A helical minibinder against a DUF374 domain-containing protein

The target was a DUF374 domain-containing protein from Chlorobiaceae, possibly a single domain of it: MRPIVTRFILPITLKLLYKSLRITVSAFEETTCTEKKQLLFAFWHGKMITGWVLARKLFTQSIIHAVVSLSEDGQLLSGTLSNIGFSLIRGSSSKGADEVKSAILKALQSGDIVAITPDGPRGPVHQFKYGIVRIASEQQIPILFAEISYNDAWKLKSWDDFEIPKPFSRVAVTLKTVTVPEFNNETMLRNFASQLSRSFTHVV

The starting binder was a 74-residue design with four helices: SKKAKEIIKKISKLFDKLKEAVENDDDSNAEEIEEEADELEDEIEENPDDAIDSQKKASKIFLKFLKVVAKKLN

Computed backbone of the complex, before any changes:
């Protein structure tokens, strides 16, 4: 992979595109929520063009750890995010799940933000991965979910319904805080994760 | 809008430089391009209503460039 693309081409392009967007954020005030609370910041994988830079702008005084898979797309993403100013938590879903969980918890206990795409890296689209919901439940860490809606976007045919917002278009962001209850058994937690996923897949 | 046309011209010029860098695998001007991009970002932030008038032209410029990047990644 060519470092020129991840080092400055994509970071410049993403930041310029983001600056051109007319973004409205509701149900969240930037200065009061983030720097004193443990939280997982989340948005859907298909909204990542807006989501990552949004995280930087919402939590300007915080170190943000991006959870990125070891996949090929994860390598491109990790290089780009590192050059936008993210710290990285790299992990495979098959071998490193415990290390990723430990890194997430360590970052949160340090007062940092952890940002995730809970349906990635491979989907299914708009479905919270069980492992993330389990961490939130066991540790009683809230999920701050950014529901991102574009008025005008290029749409790709992909598993994640990937969208690129057109420059100078309008973007509506609704921030919703989710608290995952403690459950006595895995079946109830998985049912909650499915219900939670459905609550955020409503199409406007 | 005269300001909108000026901003679109600057966007086009910036992406021409980025396109050349991508196609030639040449980052010799990266610092200069980054500074130019930072200045343009500030100008866009200061003139939000002017830039909206040129959304269609900006979209064409961005889409062309994204295709160049996609080709390079393949």

The site ran along the target's N-terminal helical stretch, where greasy Ile4, Val5, Phe8, Ile9, Ile12 and Leu16 lay among polar Thr13 and positive Arg2, Arg7 and Lys19. It continued onto a patch formed by the target's Asp152, Trp154, Pro167 and Phe168. Every structure and every effect on binding here was computed, and none was measured. Each variant carried a pair of binder edits and was compared with the current lead, initially the starting design.

1. We began with D25E and D27Y, in the loop after the binder's first helix. Asp25 grazed the target's Arg2 and Ile4, while Asp27 rested on Ile4 and formed a salt bridge with Arg7. The result was a large predicted loss. Glu25 reached the target's Met1 and Tyr27 lay against Ile4, Phe8 and Ile9, but the salt bridge vanished and packing loosened elsewhere. Extra aromatic surface may have been a poor trade for the charge pair.

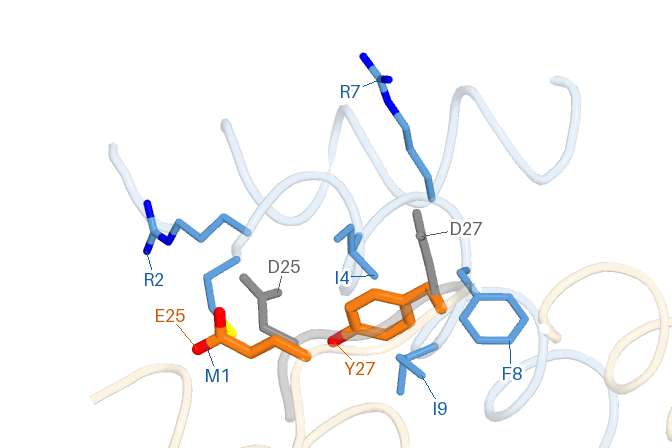
D27Y and D25E near the target's Ile4, Arg7 and Phe8, with old side chains gray, new ones orange and target residues blue. These views use one predicted model apiece and draw its polar contacts as dashes; the discussion ignores those that don't recur across predictions.

2. A51F and Q55S changed the binder's third and fourth helices. Ala51 touched the target's Phe168, and Gln55 brushed Asp152 and the loop around Pro167. This variant ranked about level with the current lead and was not kept. Phe51 still met the target's Phe168, and Ser55 hydrogen-bonded to the backbone of Pro167. Either both edits mattered little or their effects cancelled.

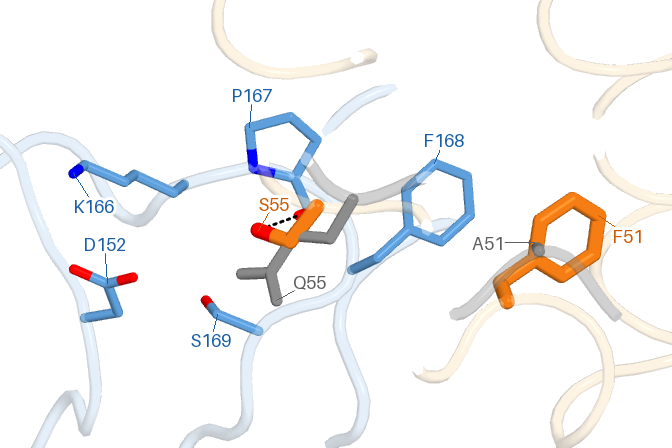
Q55S and A51F beside the target's Asp152, Pro167 and Phe168.

3. E34R and A37G fell in the second helix, where Glu34 lay against the target's Phe8 and Ile12, and Ala37 skimmed Ile12. The pair ranked far worse, and the binder could not be placed reliably. Glycine tends to destabilize helices, and arginine brought positive charge toward an already positive stretch of target, so either could have been responsible.

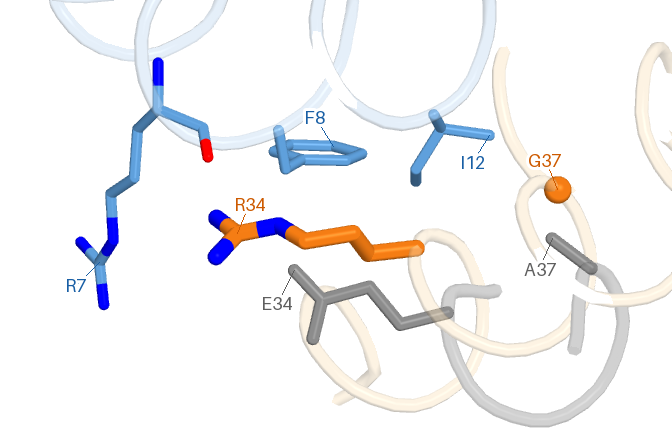
E34R and A37G laid onto the earlier pose, with the target's Arg7, Phe8 and Ile12.

4. E34V and A51W again involved Glu34, on the target's Phe8 and Ile12, and Ala51, on its Phe168. They underperformed badly in silico, leaving no trustworthy pose. Valine is shorter than glutamate and less comfortable in a helix, while tryptophan may have exceeded the room that had accommodated phenylalanine.

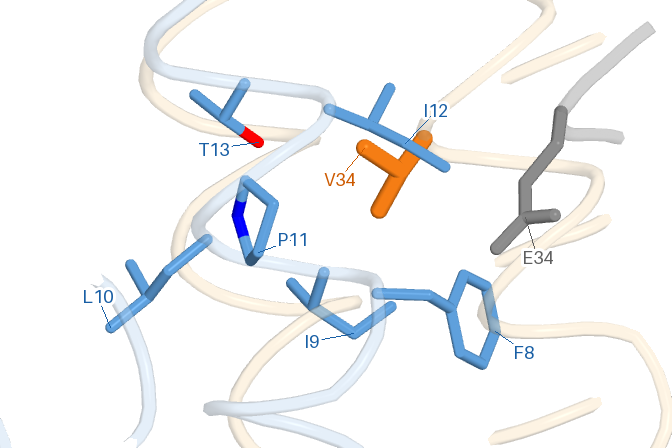
E34V laid onto the earlier pose, near the target's Phe8 and Ile12.

5. Back in the binder's loop, D25Q and D26F replaced aspartates that only brushed the target, Asp25 at Arg2 and Ile4, and Asp26 at Ile4. A large predicted loss followed, with the binding arrangement uncertain. Such light contacts did not explain it, though the aspartates may have shaped the turn or complemented the target's nearby arginines.

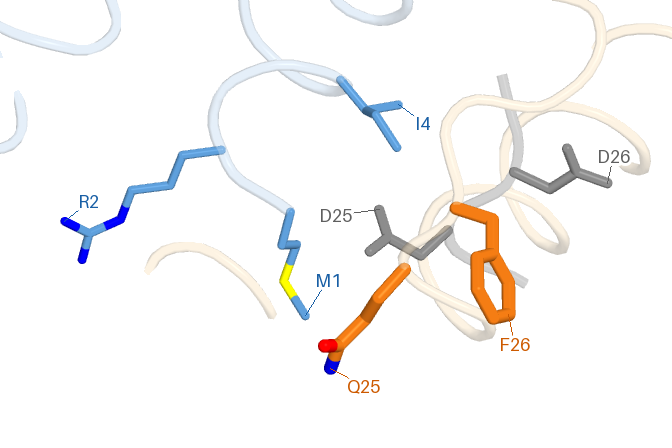
D25Q and D26F near the target's Met1, Arg2 and Ile4.

6. Next came E41Q and V69W. Glu41, in the second helix, lay along the target's Lys15, Leu16 and Lys19, and Val69, in the fourth, lightly touched Val5, Ile9 and Leu10. The variant ranked far worse and yielded no dependable complex. Glutamine removed a negative charge beside the target's lysines, and tryptophan may have crowded the target helix.

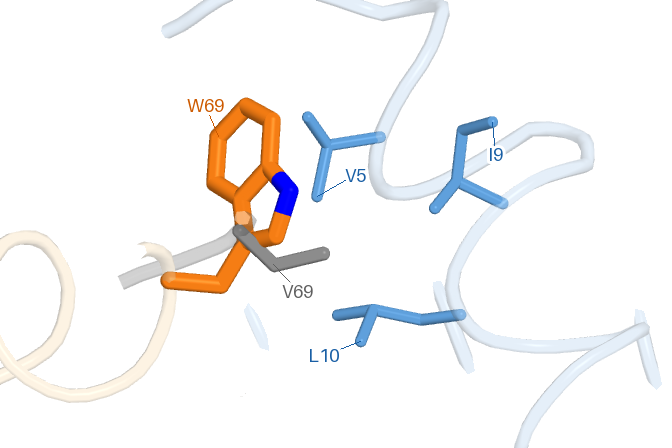
V69W laid onto the earlier pose, facing the target's Val5, Ile9 and Leu10.

7. D25Y and A58F introduced aromatic rings. Asp25 skimmed the target's Arg2 and Ile4, while Ala58, in the fourth helix, sat against Pro167 and Phe168. The predicted loss was large, and the pose was unresolved. An alanine already in contact probably left little space for a ring, although the loop edit could also have contributed.

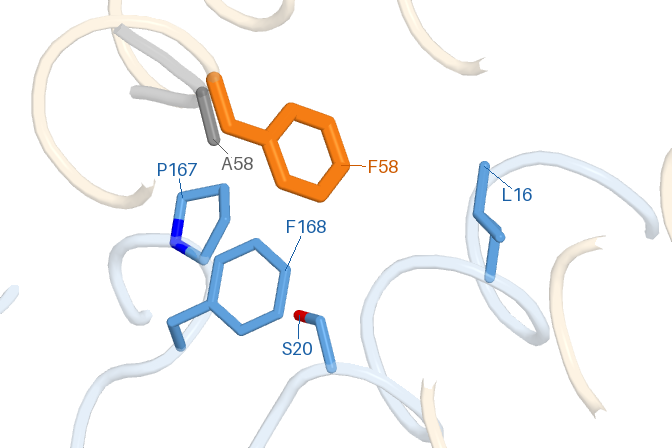
A58F with the target's Leu16, Ser20, Pro167 and Phe168.

8. L18Q and A51L acted on separate parts of the site. Leu18, in the first helix, touched the target's Phe8, Ile9 and Ile12, and Ala51 touched its Phe168. This variant outperformed the current lead in silico and replaced it, so both edits were carried forward. Gln18 kept the contact with the target's Ile9 and hydrogen-bonded to Thr13, while Leu51 rested on Phe168. Plausibly the amide satisfied a hydroxyl in greasy surroundings and leucine covered the ring better, but their contributions could not be separated.

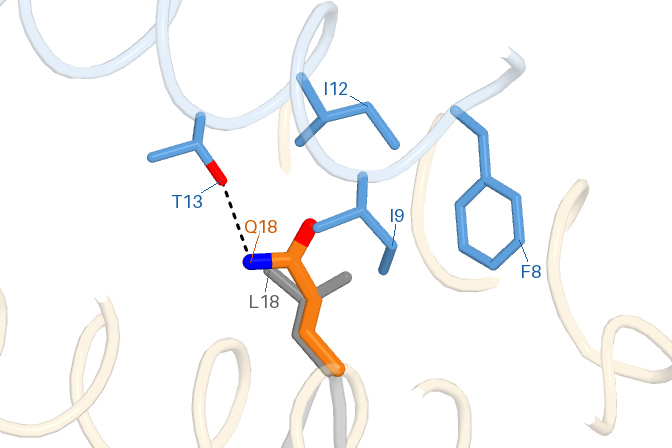
L18Q among the target's Phe8, Ile9, Ile12 and Thr13.

9. I8V shortened a first-helix residue that grazed the target's Phe168, and F62Y added a hydroxyl to a fourth-helix ring nestled against Leu16, Leu17 and Pro167. Together they ranked far worse, with no credible placement of the binder. Burying a hydroxyl among nonpolar groups is costly, which made Tyr62 a likely suspect, though Val8 might have loosened the binder's own packing.

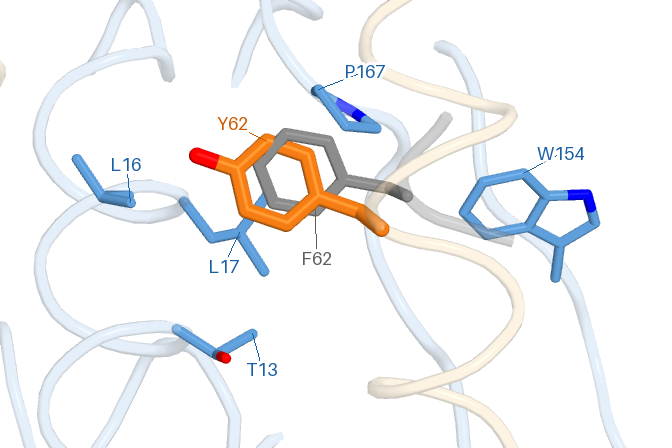
F62Y among the target's Thr13, Leu16, Leu17, Trp154 and Pro167.

10. D26K and K72R were peripheral edits, since loop residue Asp26 only skimmed the target's Ile4, and fourth-helix Lys72 its Val5. The variant underperformed severely in silico, and its position on the target was in doubt. The old contacts offered little explanation, but reversing the charge at position 26 may have been unfavorable near the target's arginines.

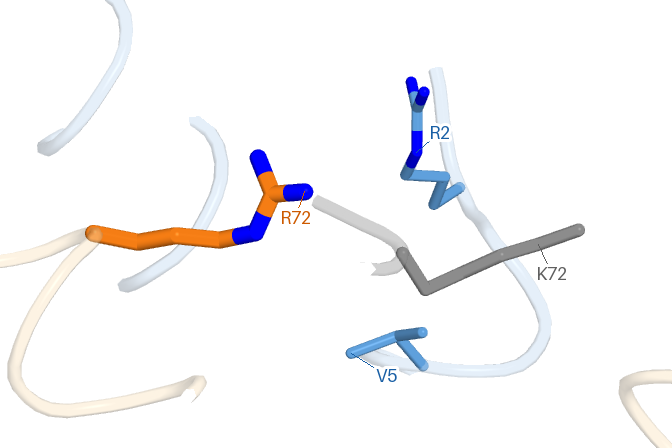
K72R laid onto the earlier pose, near the target's Arg2 and Val5.

11. Then came I52M and Q55V. Third-helix Ile52 leaned on the target's Arg22, and Gln55, in the current lead, hydrogen-bonded to Asp152 and touched Ser169. There was a large predicted loss and no reliable model of the complex. Valine's side chain cannot make that hydrogen bond, a possible cause, although the more flexible methionine was not tested alone.

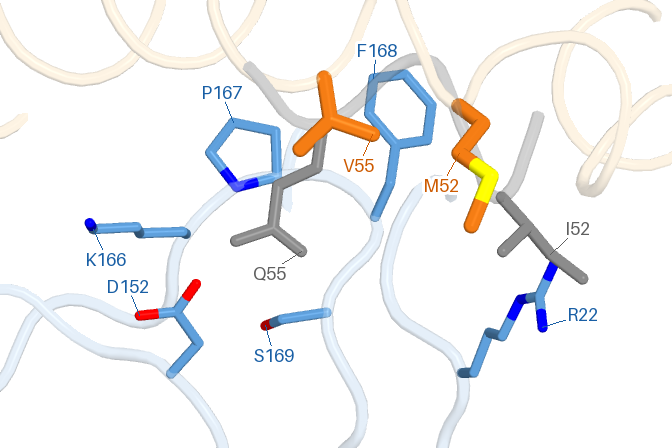
Q55V and I52M near the target's Arg22, Asp152 and Ser169.

12. L63R and L73E put charges into the fourth helix. Leu63 lay on the target's Trp154, and Leu73 against Arg2, Val5 and Leu76. The design ranked far worse. Arg63 stayed on the target's Trp154, and Glu73 gained a salt bridge and a backbone hydrogen bond with Arg2 but left Leu76. Elsewhere, the links from binder Gln18 to target Thr13 and from binder Asp27 to target Arg7 broke. The new polar contacts apparently could not make up for a disturbed fit.

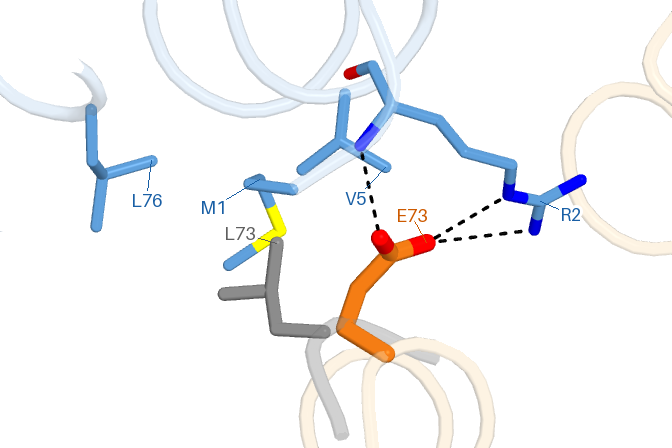
L73E with the target's Met1, Arg2, Val5 and Leu76.

13. Also in the fourth helix, S59A and L66M altered Ser59, which touched the target's Trp154, and Leu66, which touched its Ile164. These modest substitutions brought a large predicted loss. Neither new residue held a steady target contact, and binder Gln18 lost its hydrogen bond to the target's Thr13. This face of the helix seemed to depend on a close match of shape.

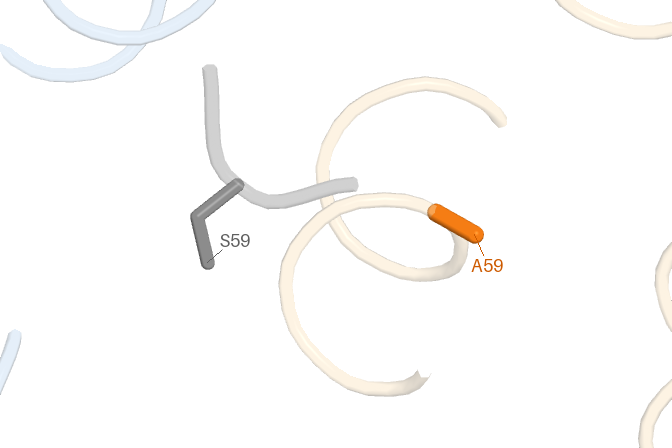
S59A, with the old binder laid onto the new pose and no target residue near enough to draw.

14. V22L and D27E each lengthened a side chain. Val22, in the first helix, touched the target's Ile9, while Asp27 lay against Ile4, Arg7 and Phe8 and paired with the arginine's charge. The outcome was a predicted gain, and this variant became the current lead. Glu27 kept the salt bridge and the packing on the target's Ile4 and Phe8, whereas Leu22 merely brushed Ile4 and Val5. Farther away, binder Glu41 gained a hydrogen bond to the backbone of the target's Leu16. The longer acid may have let the binder settle better, though neither edit was isolated.

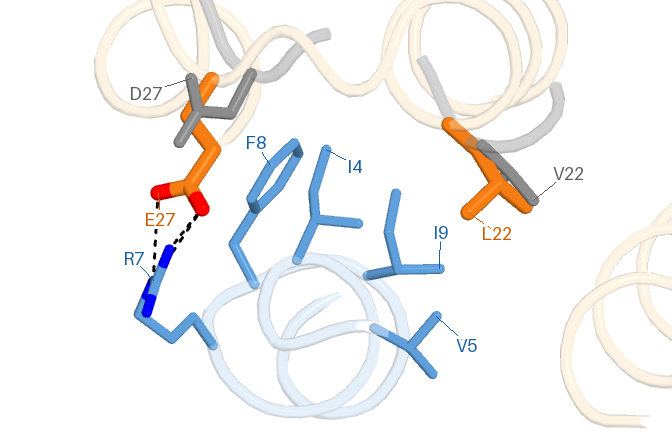
D27E and V22L beside the target's Ile4, Val5, Arg7, Phe8 and Ile9.

15. I44K and Q55Y replaced second-helix Ile44, which lay against the target's Lys19 and Phe168, and Gln55, which bonded to Asp152 and touched Ser169. The pair ranked far worse, without a convincing pose. Lys44 would have set like charges together at the target's Lys19, and tyrosine may have been too bulky for the glutamine's place.

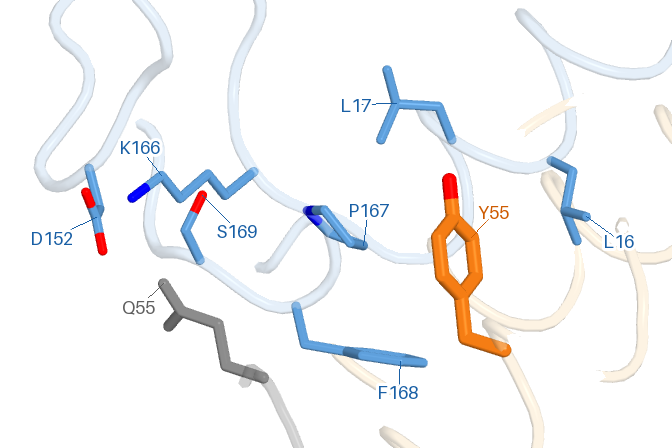
Q55Y laid onto the earlier pose, near the target's Asp152, Pro167, Phe168 and Ser169.

16. With E27L and I44V, the edited residues were Glu27, on the target's Ile4, Phe8 and Arg7, and Ile44, on its Lys19 and Phe168. This variant underperformed in silico. Leu27 preserved the nonpolar contacts but not the salt bridge, and Val44 touched the target's Ser20 and Phe168 while leaving Lys19. Binder Glu41 also lost its hydrogen bond to the target backbone. The missing polar links were a plausible cause.

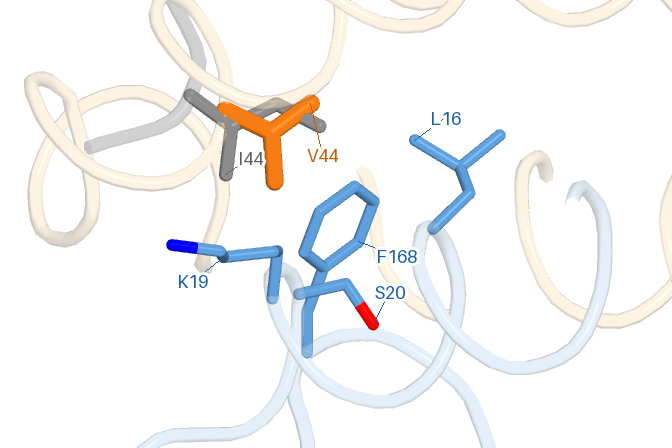
I44V with the target's Leu16, Lys19, Ser20 and Phe168.

17. E27W and E34S replaced Glu27, with its salt bridge to the target's Arg7 and packing on Ile4 and Phe8, and Glu34, which lay on Ile12. The predicted loss was large. Trp27 held only the target's Ile4, Ser34 just grazed Phe8 and Ile12, and several first-helix contacts disappeared. Losing both the charge pair and the glutamate's reach probably contributed.

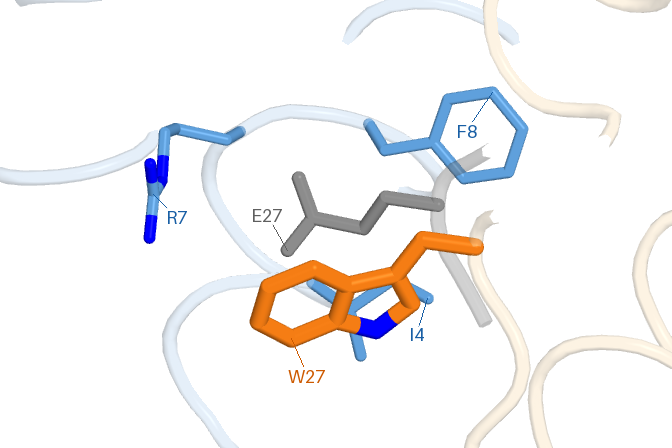
E27W near the target's Ile4, Arg7 and Phe8.

The best design overall was variant 14, which carried L18Q, V22L, D27E and A51L, ranked better than the start and had a confidently predicted interface: SKKAKEIIKKISKLFDKQKEALENDDESNAEEIEEEADELEDEIEENPDDLIDSQKKASKIFLKFLKVVAKKLN

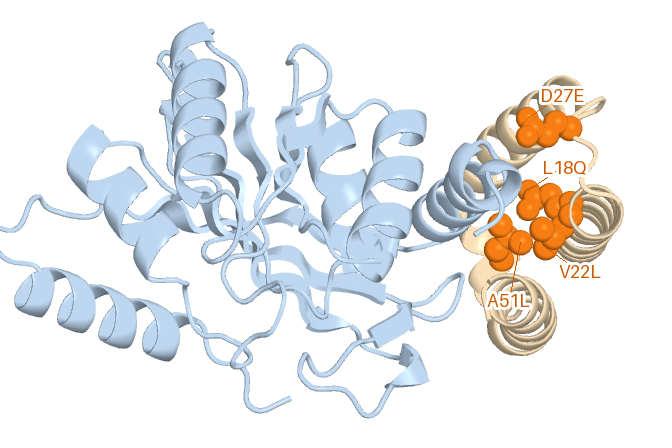
The final complex, with the target pale blue, the binder pale orange and side chains changed from the start as orange spheres.

So what did this target want? The predictions favored a snug nonpolar core, with binder Phe15 and Leu40 on the target's Leu16, Phe62 against Leu16, Leu17 and Pro167, and Ile11, Ile44, Leu51 and small Ala58 around Phe168. Binder Ser59 and Leu63 covered the target's Trp154, Ala30 and Ile33 its Phe8, Phe65 its Ile9, and Leu73 its Val5 and Leu76.

Around that core, they favored glutamines at binder positions 18 and 55, for the target's Thr13 and Asp152, an acid at 27 for Arg7, and glutamates at 41 and 45 beside Lys19. Every variant that removed the acid at 27 ranked worse, as did every one that changed Asp25, Asp26 or Glu34. The predictions also argued against added positive charge near the target's basic residues, large rings at tight positions such as 58 and 69, and polar replacements for Phe62, Leu63 or Leu73. Because edits always came in pairs, each of these preferences remained an inference.